The binder covers a largely hydrophobic surface on a WXG100 family type VII secretion target from Pseudonocardiaceae. Helices lined with aliphatic and aromatic side chains form most of this surface, and a loop carrying a proline and a tryptophan completes it.

Target sequence: MKDGFRTDSERLTRHAGEFGGLAERASSIAAELNRTLDSLGQPWGKDEVGQSFAAIYSGPSTAIRSGVDTASGQLRDMGDRLTAMARAYRDAESSAADGFDKV

The starting design was a 90-residue minibinder: SDEKKKNLIAAEVARFIVAVVKAIMNFDEKARNGLLDKLEDLANTLKEEGYDEELVDKLQELIEAAREGDKEKVDEKIEEIYEKIEELLS

Modelled complex:
Amino acid sequence: MKDGFRTDSERLTRHAGEFGGLAERASSIAAELNRTLDSLGQPWGKDEVGQSFAAIYSGPSTAIRSGVDTASGQLRDMGDRLTAMARAYRDAESSAADGFDKV
Amino acid sequence: SDEKKKNLIAAEVARFIVAVVKAIMNFDEKARNGLLDKLEDLANTLKEEGYDEELVDKLQELIEAAREGDKEKVDEKIEEIYEKIEELLS
Repeated sequence: MKDGFRTDSERLTRHAGEFGGLAERASSIAAELNRTLDSLGQPWGKDEVGQSFAAIYSGPSTAIRSGVDTASGQLRDMGDRLTAMARAYRDAESSAADGFDKV
Repeated sequence: SDEKKKNLIAAEVARFIVAVVKAIMNFDEKARNGLLDKLEDLANTLKEEGYDEELVDKLQELIEAAREGDKEKVDEKIEEIYEKIEELLS
């Protein structure tokens, strides 16, 4: 094909680079969010008002935090998978290049 | 006092909602909207339990801006929420 096409290896390497950035951003987002949520604590204390609120807040807040962790992890997993695929493809190219020298 | 305690609680929940919104603006629309539904339920709970109405209204506006994917509007609403928190805790 002419100059307008890139090889599968070149396209995969470029996409792996882009998703390496996504994996790093996903890790940074997850770490920053978890630090922020941990720092909020539970300032309401143990009096009647605070305990009434804790009883209705605990479930929803836990569900939301879990959902964010899950979504962030999925972004990280996708970036990691693409990086691994790019490495495997480069290794296969290297092996194919060497295959005719077996003795 | 119970009023001061409730203002502290509302401020804490508002900070929680803001932190989650900031993070999910980086998610795809489907994941973002699913989490925004849960945040809206939390804001509605604050309203039903009689927490500061102006703060709850601003939280609901933030959630709607996030649904639209309008990052500039989200940032503006976050600033308004921080100003309201400062007012409540002053």

All structures here were computed, as was every verdict on whether a change helped binding, hurt it or left it alone; nothing was measured. Each step made a single change to the reference, meaning the best design up to that point. The first reference was the starting design, which the model could not place reliably on the target.

## Step 1: Val13 to Ala

Val13, in the binder's first helix, was trimmed to Ala. With the starting complex uncertain, the valine had no assignable partners. The variant ranked lower and was dropped. Its placement was also uncertain, so contacts could not explain the loss.

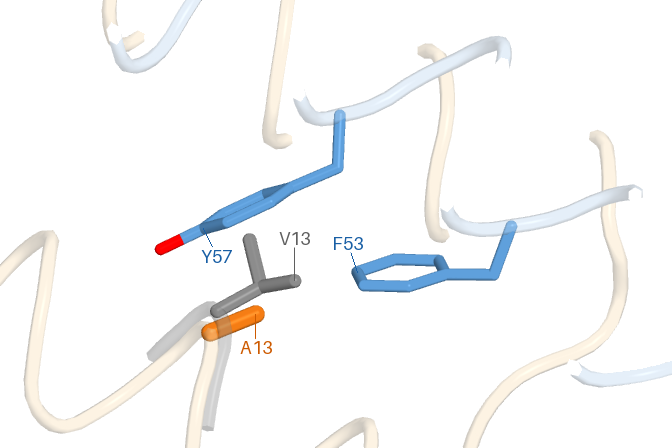
Binder Val13 to Ala, with the old side chain in gray, the new one in orange, and target Phe53 and Tyr57 in blue. Here and below, any dashes link polar atoms that lie close in one sampled model; the description keeps to bonds found in a majority of the models.

## Step 2: Tyr51 to Met

Tyr51, a binder loop residue that likewise had no defined contacts, became a flexible Met. The model judged this design less likely to bind, and the tyrosine stayed. No dependable complex emerged to show what removing the ring had done.

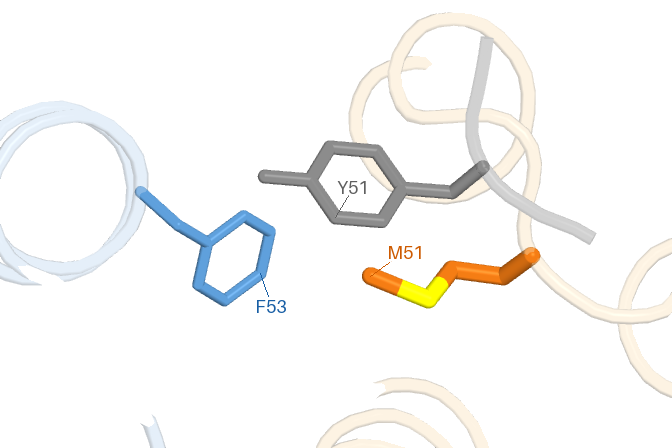
Binder Tyr51 to Met, beside target Phe53.

## Step 3: Ile9 to Leu

In the binder's first helix, Ile9, with no partners that could be assigned, was exchanged for its isomer Leu. The variant was predicted to bind better and became the reference.

The binder now took up a well-defined position, with Leu9 against target Trp44 and Phe53. Leucine branches one carbon farther from the backbone than isoleucine and generally suits helices better. Either a closer fit to the aromatic rings or a steadier helix could account for the gain.

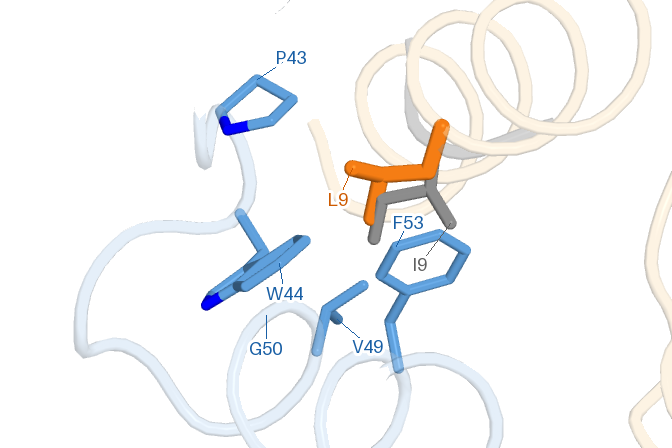
Binder Ile9 to Leu, among target Pro43, Trp44, Val49, Gly50 and Phe53.

## Step 4: Glu12 to Arg

Glu12, a turn along the same helix, lay against target Pro43. Changing it to Arg reversed its charge and lengthened it. The result ranked far lower and was discarded. The model could no longer settle on a complex, perhaps because a long, positively charged side chain was hard to accommodate beside the nonpolar part of the target's loop.

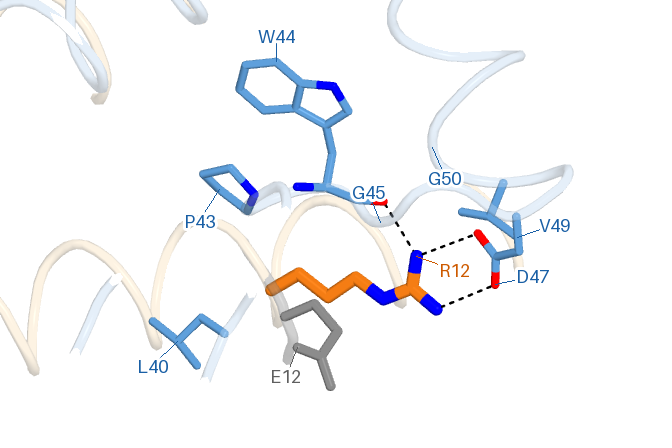
Binder Glu12 to Arg, with target residues including Leu40, Pro43, Trp44 and Asp47.

## Step 5: Leu9 to Lys

Binder Leu9, in contact with target Trp44 and Phe53, was replaced with Lys. This was predicted to be very harmful, so Leu9 remained. The defined binding position disappeared. Lysine's charged tip prefers water, and burying it in a hydrophobic patch was probably too costly.

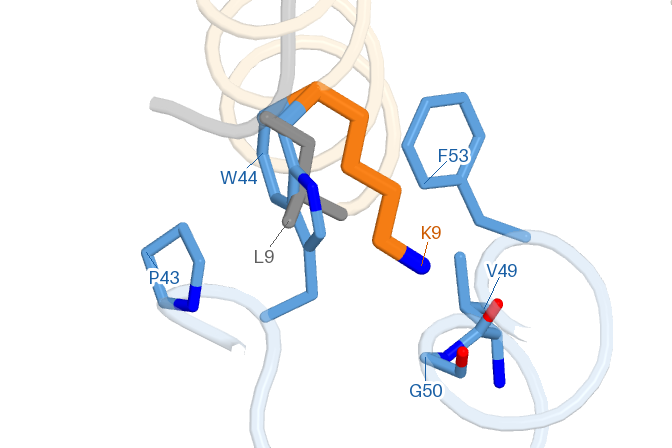
Binder Leu9 to Lys, near target Pro43, Trp44, Val49, Gly50 and Phe53.

## Step 6: Tyr51 to His

In the reference, the binder's loop residue Tyr51 rested on target Phe53. It was changed to His, a smaller and more polar ring. The variant was expected to be a much weaker binder and was set aside. It had no reliable placement, which suggested that histidine offered too little nonpolar surface to stand in for tyrosine.

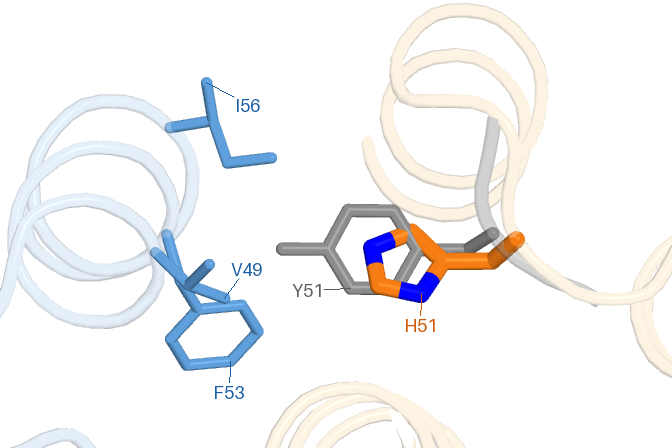
Binder Tyr51 to His, overlaid on the earlier design's pose, with target Val49, Phe53 and Ile56.

## Step 7: Leu35 to Ile

Leu35, in the binder's second helix, covered target Gly67 and Val68 and was changed to Ile. The change was predicted to be harmless but no improvement, and it was not kept.

Ile35 covered the same residues, so this site apparently accepted either branching pattern. Elsewhere, binder Lys6 reached target Val49, binder Phe16 met target Leu33, and binder Phe27 met target Ser72. These added contacts did not raise the ranking.

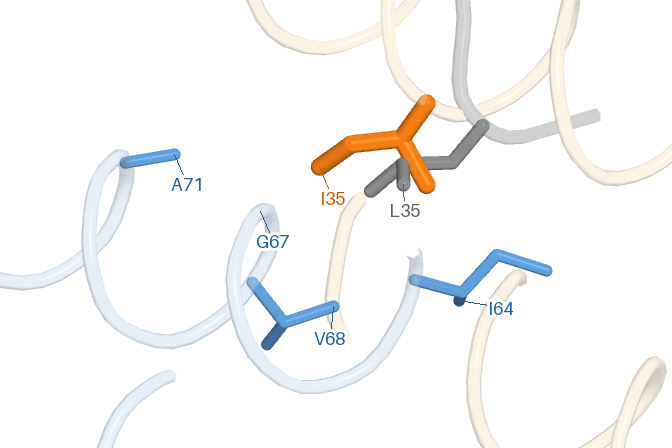
Binder Leu35 to Ile, facing target Ile64, Gly67, Val68 and Ala71.

## Step 8: Tyr51 to Leu

Binder Tyr51, the neighbor of target Phe53, was changed to Leu, which is hydrophobic but has no ring. By the model, the design was much less likely to bind, and the reference stood. No clear complex formed, implying that hydrophobic character alone could not replace tyrosine's reach or flat face.

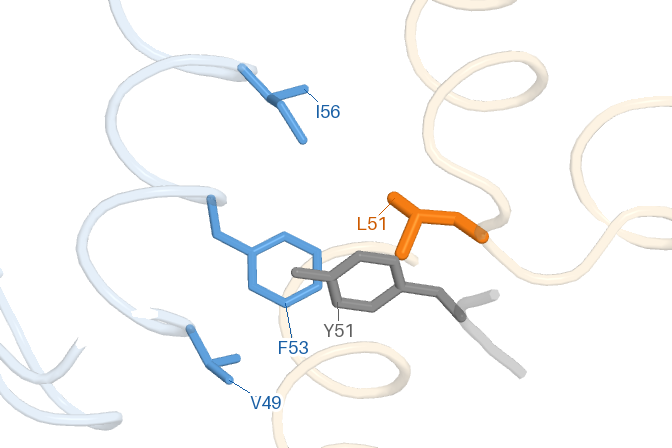
Binder Tyr51 to Leu, with target Val49, Phe53 and Ile56.

## Step 9: Phe16 to Leu

Phe16, in the binder's first helix, sat among target Leu37, Tyr57, Ser61 and Ile64. Reducing it to Leu gave a design predicted to bind worse, so Phe16 was retained. The variant's position was uncertain. The smaller side chain probably could not span the target residues that the ring had bridged.

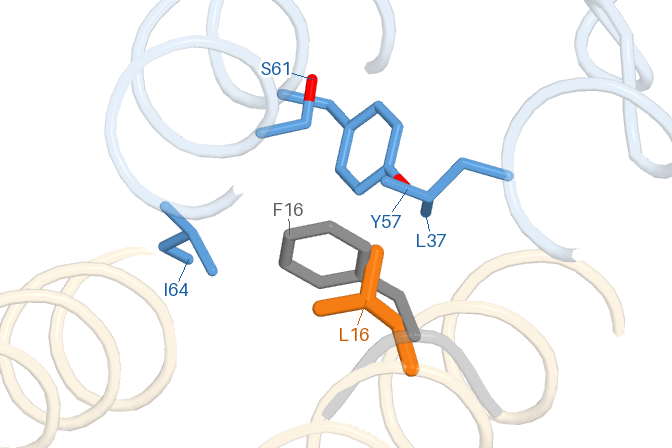
Binder Phe16 to Leu, among target Leu37, Tyr57, Ser61 and Ile64.

## Step 10: Tyr51 to Gly

Changing binder Tyr51 to Gly removed the whole side chain that met target Phe53. The design ranked far below the reference and went no further. The model found no convincing placement for it. Beyond the missing contact, glycine may have made the binder's loop too mobile.

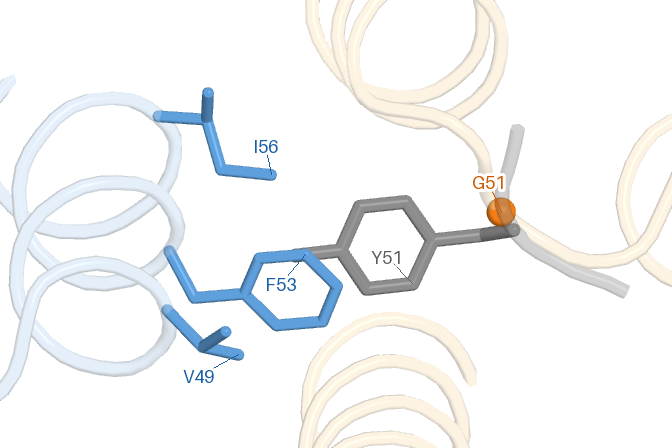
Binder Tyr51 to Gly, near target Val49, Phe53 and Ile56.

## Step 11: Tyr51 to Val

A short, branched Val took the place of binder Tyr51 opposite target Phe53. Predicted binding was much worse, and the change was rejected. The complex was again unresolved. As with leucine, a compact aliphatic group seemed a poor substitute for the long aromatic side chain.

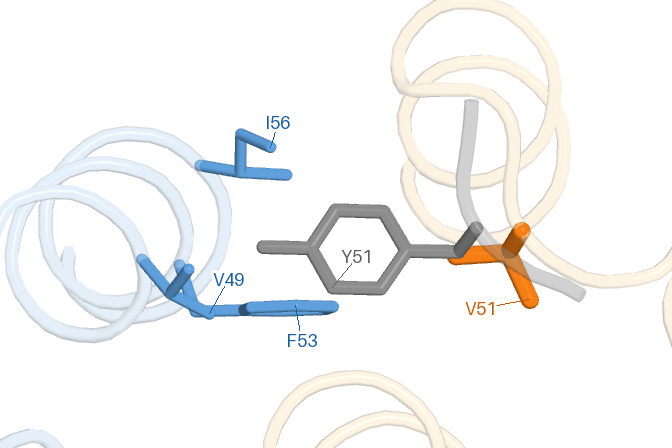
Binder Tyr51 to Val, alongside target Val49, Phe53 and Ile56.

## Step 12: Thr45 to Phe

Thr45, in the binder's second helix, touched target Ile56 and was enlarged to Phe. The model rated this as very harmful, leaving Thr45 in place. The variant could not be positioned with confidence. Although phenylalanine suits an isoleucine partner chemically, there may have been no room for its ring.

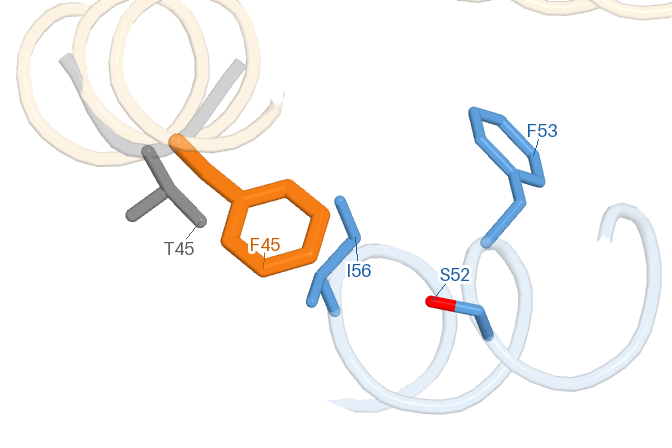
Binder Thr45 to Phe, overlaid on the earlier design's pose, with target Ser52, Phe53 and Ile56.

## Step 13: Leu42 to Phe

Binder Leu42, a turn earlier in that helix, leaned on target Tyr57 and was changed to Phe. The variant ranked about level with the reference and was not adopted.

Phe42 kept the contact with target Tyr57 and extended to Pro60, while binder Lys38 picked up target Ala63. However, binder Phe16 lost target Tyr57, and binder Val20 lost target Leu33. The larger ring appeared to redistribute the packing with no net benefit.

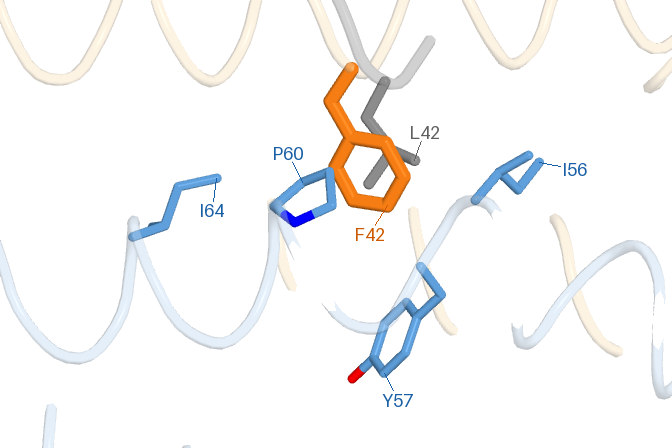
Binder Leu42 to Phe, facing target Ile56, Tyr57, Pro60 and Ile64.

## Step 14: Leu42 to Tyr

Binder Leu42, still against target Tyr57, was next changed to Tyr. This design was expected to be a weaker binder, and leucine stayed. There was no trustworthy complex to inspect. Since phenylalanine had been tolerated, the likely difficulty was the added hydroxyl, which needs both space and a polar partner when buried.

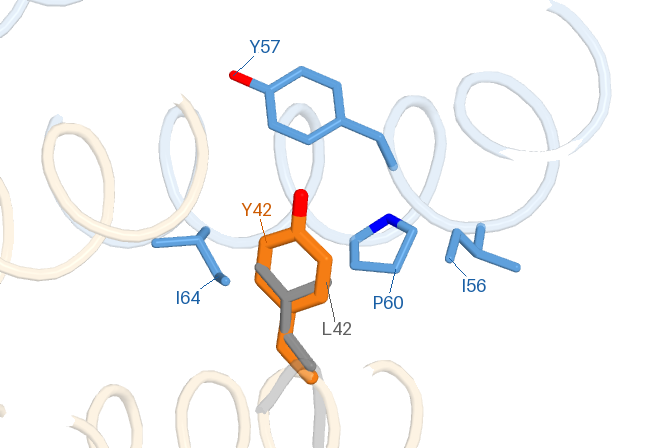
Binder Leu42 to Tyr, with target Ile56, Tyr57, Pro60 and Ile64.

## Step 15: Lys38 to Gln

Lys38, in the binder's second helix, lay along target Ile64 and was replaced with the shorter, neutral Gln. The model found the variant more likely to bind, and it became the reference, carrying Leu9 and Gln38.

Gln38 touched the same target residue, so the contacts alone did not explain the gain. One possibility was that an uncharged amide cost less than a charged amine to hold beside a hydrophobic surface.

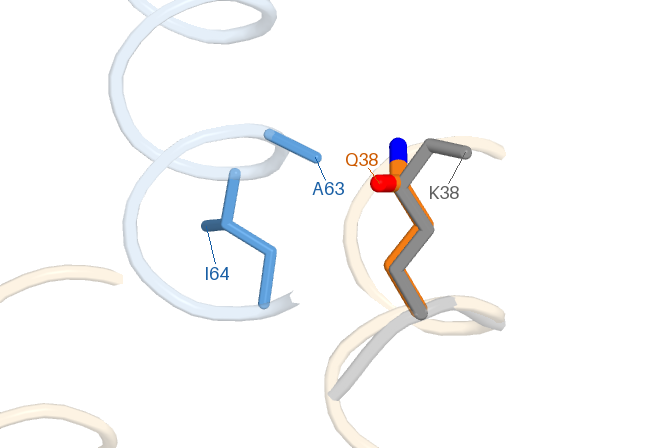
Binder Lys38 to Gln, beside target Ala63 and Ile64.

## Step 16: Leu9 to Phe

Binder Leu9, seated on target Trp44 and Phe53, was enlarged to Phe. The design was predicted to bind far worse and was abandoned.

Phe9 kept those partners and added target Val49 and Gly50. Binder Lys5, however, lost both its packing against target Trp44 and its hydrogen bond to that residue's backbone, and binder Leu42 shifted from target Tyr57 to Pro60. The ring may have wedged the surfaces out of register, gaining local contacts at the expense of more useful ones.

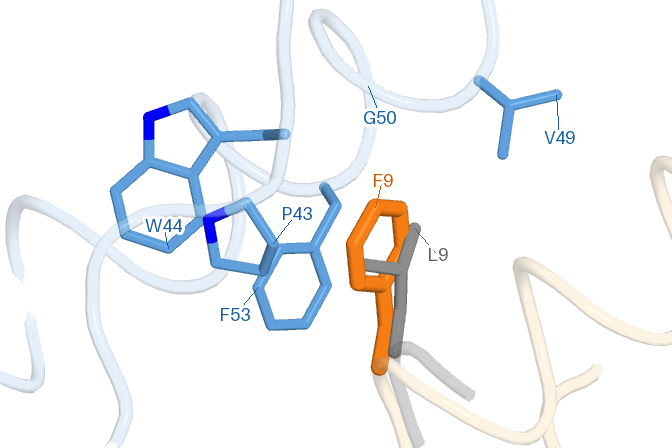
Binder Leu9 to Phe, among target Pro43, Trp44, Val49, Gly50 and Phe53.

## Step 17: Tyr51 to Trp

Binder Tyr51, on target Phe53, was exchanged for the larger aromatic Trp. The variant ranked much lower, and the reference was unchanged. Its binding position was unclear. Together with the other replacements, this suggested a need for tyrosine's particular shape or its hydroxyl, whether at the interface or within the binder's own fold.

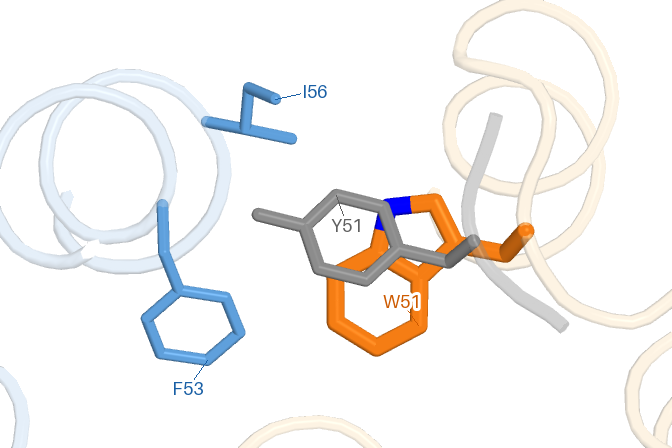
Binder Tyr51 to Trp, next to target Phe53 and Ile56.

## Step 18: Glu12 to His

In the current reference, Glu12 of the binder's first helix only grazed target Leu40. It was changed to His. The design was expected to be a much stronger binder and took over as the reference.

His12 nestled among target Leu40, Pro43, Trp44 and Tyr57 and formed a hydrogen bond to Tyr57. A compact, mostly neutral ring can pack against nonpolar groups while satisfying a tyrosine hydroxyl. That combination probably explained why it suited this pocket better than charged, flexible glutamate or arginine.

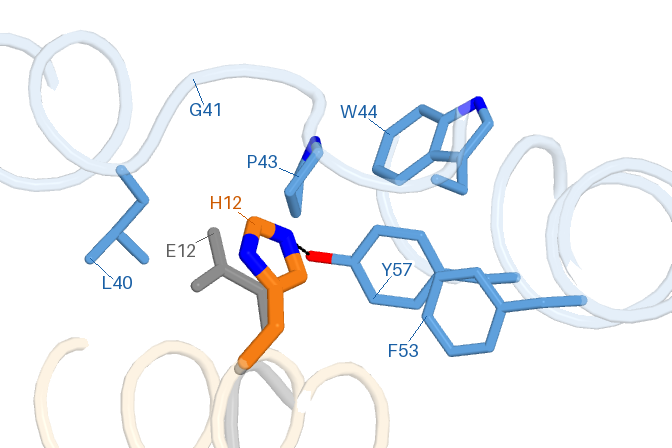
Binder Glu12 to His, with target Leu40, Gly41, Pro43, Trp44, Phe53 and Tyr57.

## Step 19: Val20 to Thr

Val20, in the binder's first helix, contacted target Ile64. It became Thr, which swaps a methyl group for a hydroxyl. Predicted binding was essentially unchanged, and valine was kept. Thr20 only brushed target Leu33, Ile64 and Val68, suggesting a site loose enough to tolerate some polarity.

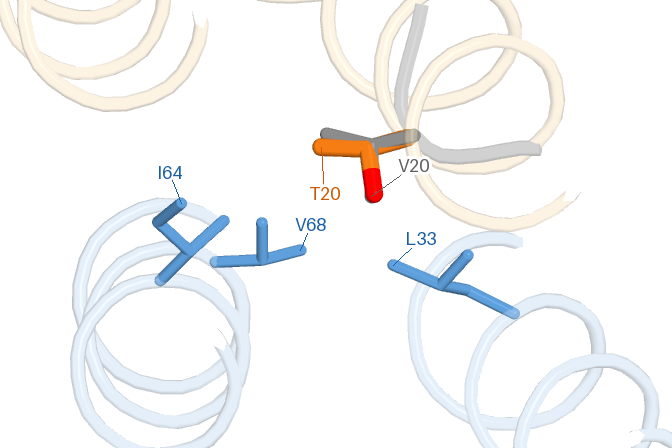
Binder Val20 to Thr, near target Leu33, Ile64 and Val68.

## The final design

The best design overall was the reference from step 18, which combined Ile9 to Leu, Lys38 to Gln and Glu12 to His. It ranked far above the starting design and had a confidently predicted interface.

Final sequence: SDEKKKNLLAAHVARFIVAVVKAIMNFDEKARNGLLDQLEDLANTLKEEGYDEELVDKLQELIEAAREGDKEKVDEKIEEIYEKIEELLS

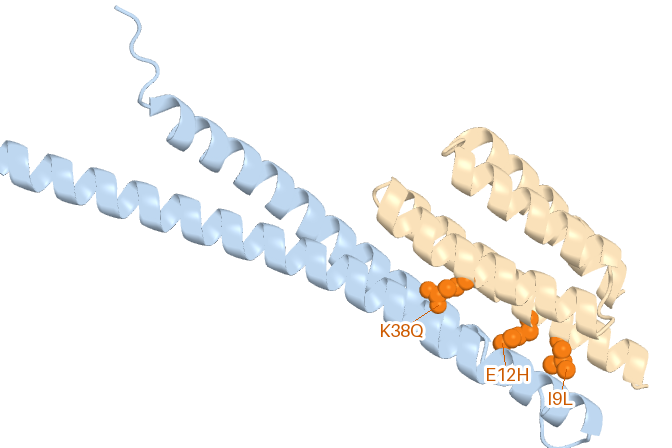
The whole final complex, with the target in pale blue, the binder in pale orange, and the side chains that differ from the start as orange spheres.

## What this target wants from a binder

The predictions favored a close fit around target Trp44, Phe53 and Tyr57. On the binder, that meant leucine at position 9, histidine at 12 to combine packing with a hydrogen bond, phenylalanine at 16 to span target Leu37, Tyr57 and Ile64, and tyrosine at 51 against target Phe53. In the final model, binder Lys5 also held the target's loop through a hydrogen bond to the Trp44 backbone and a salt bridge with Asp47, though it was never changed directly.

Along the binder's second helix, the model preferred neutral glutamine to lysine at 38 and the small threonine to phenylalanine at 45. It allowed more freedom elsewhere, accepting Leu or Ile at 35, Leu or Phe at 42 and, in the first helix, Val or Thr at 20.

The predictions argued against charged side chains at binder positions 9 and 12, bulky rings at 9 and 45, a smaller residue at 16, tyrosine at 42, and every replacement tried for Tyr51. They favored side chains matched to each site in size and polarity over those that simply touched more of the target.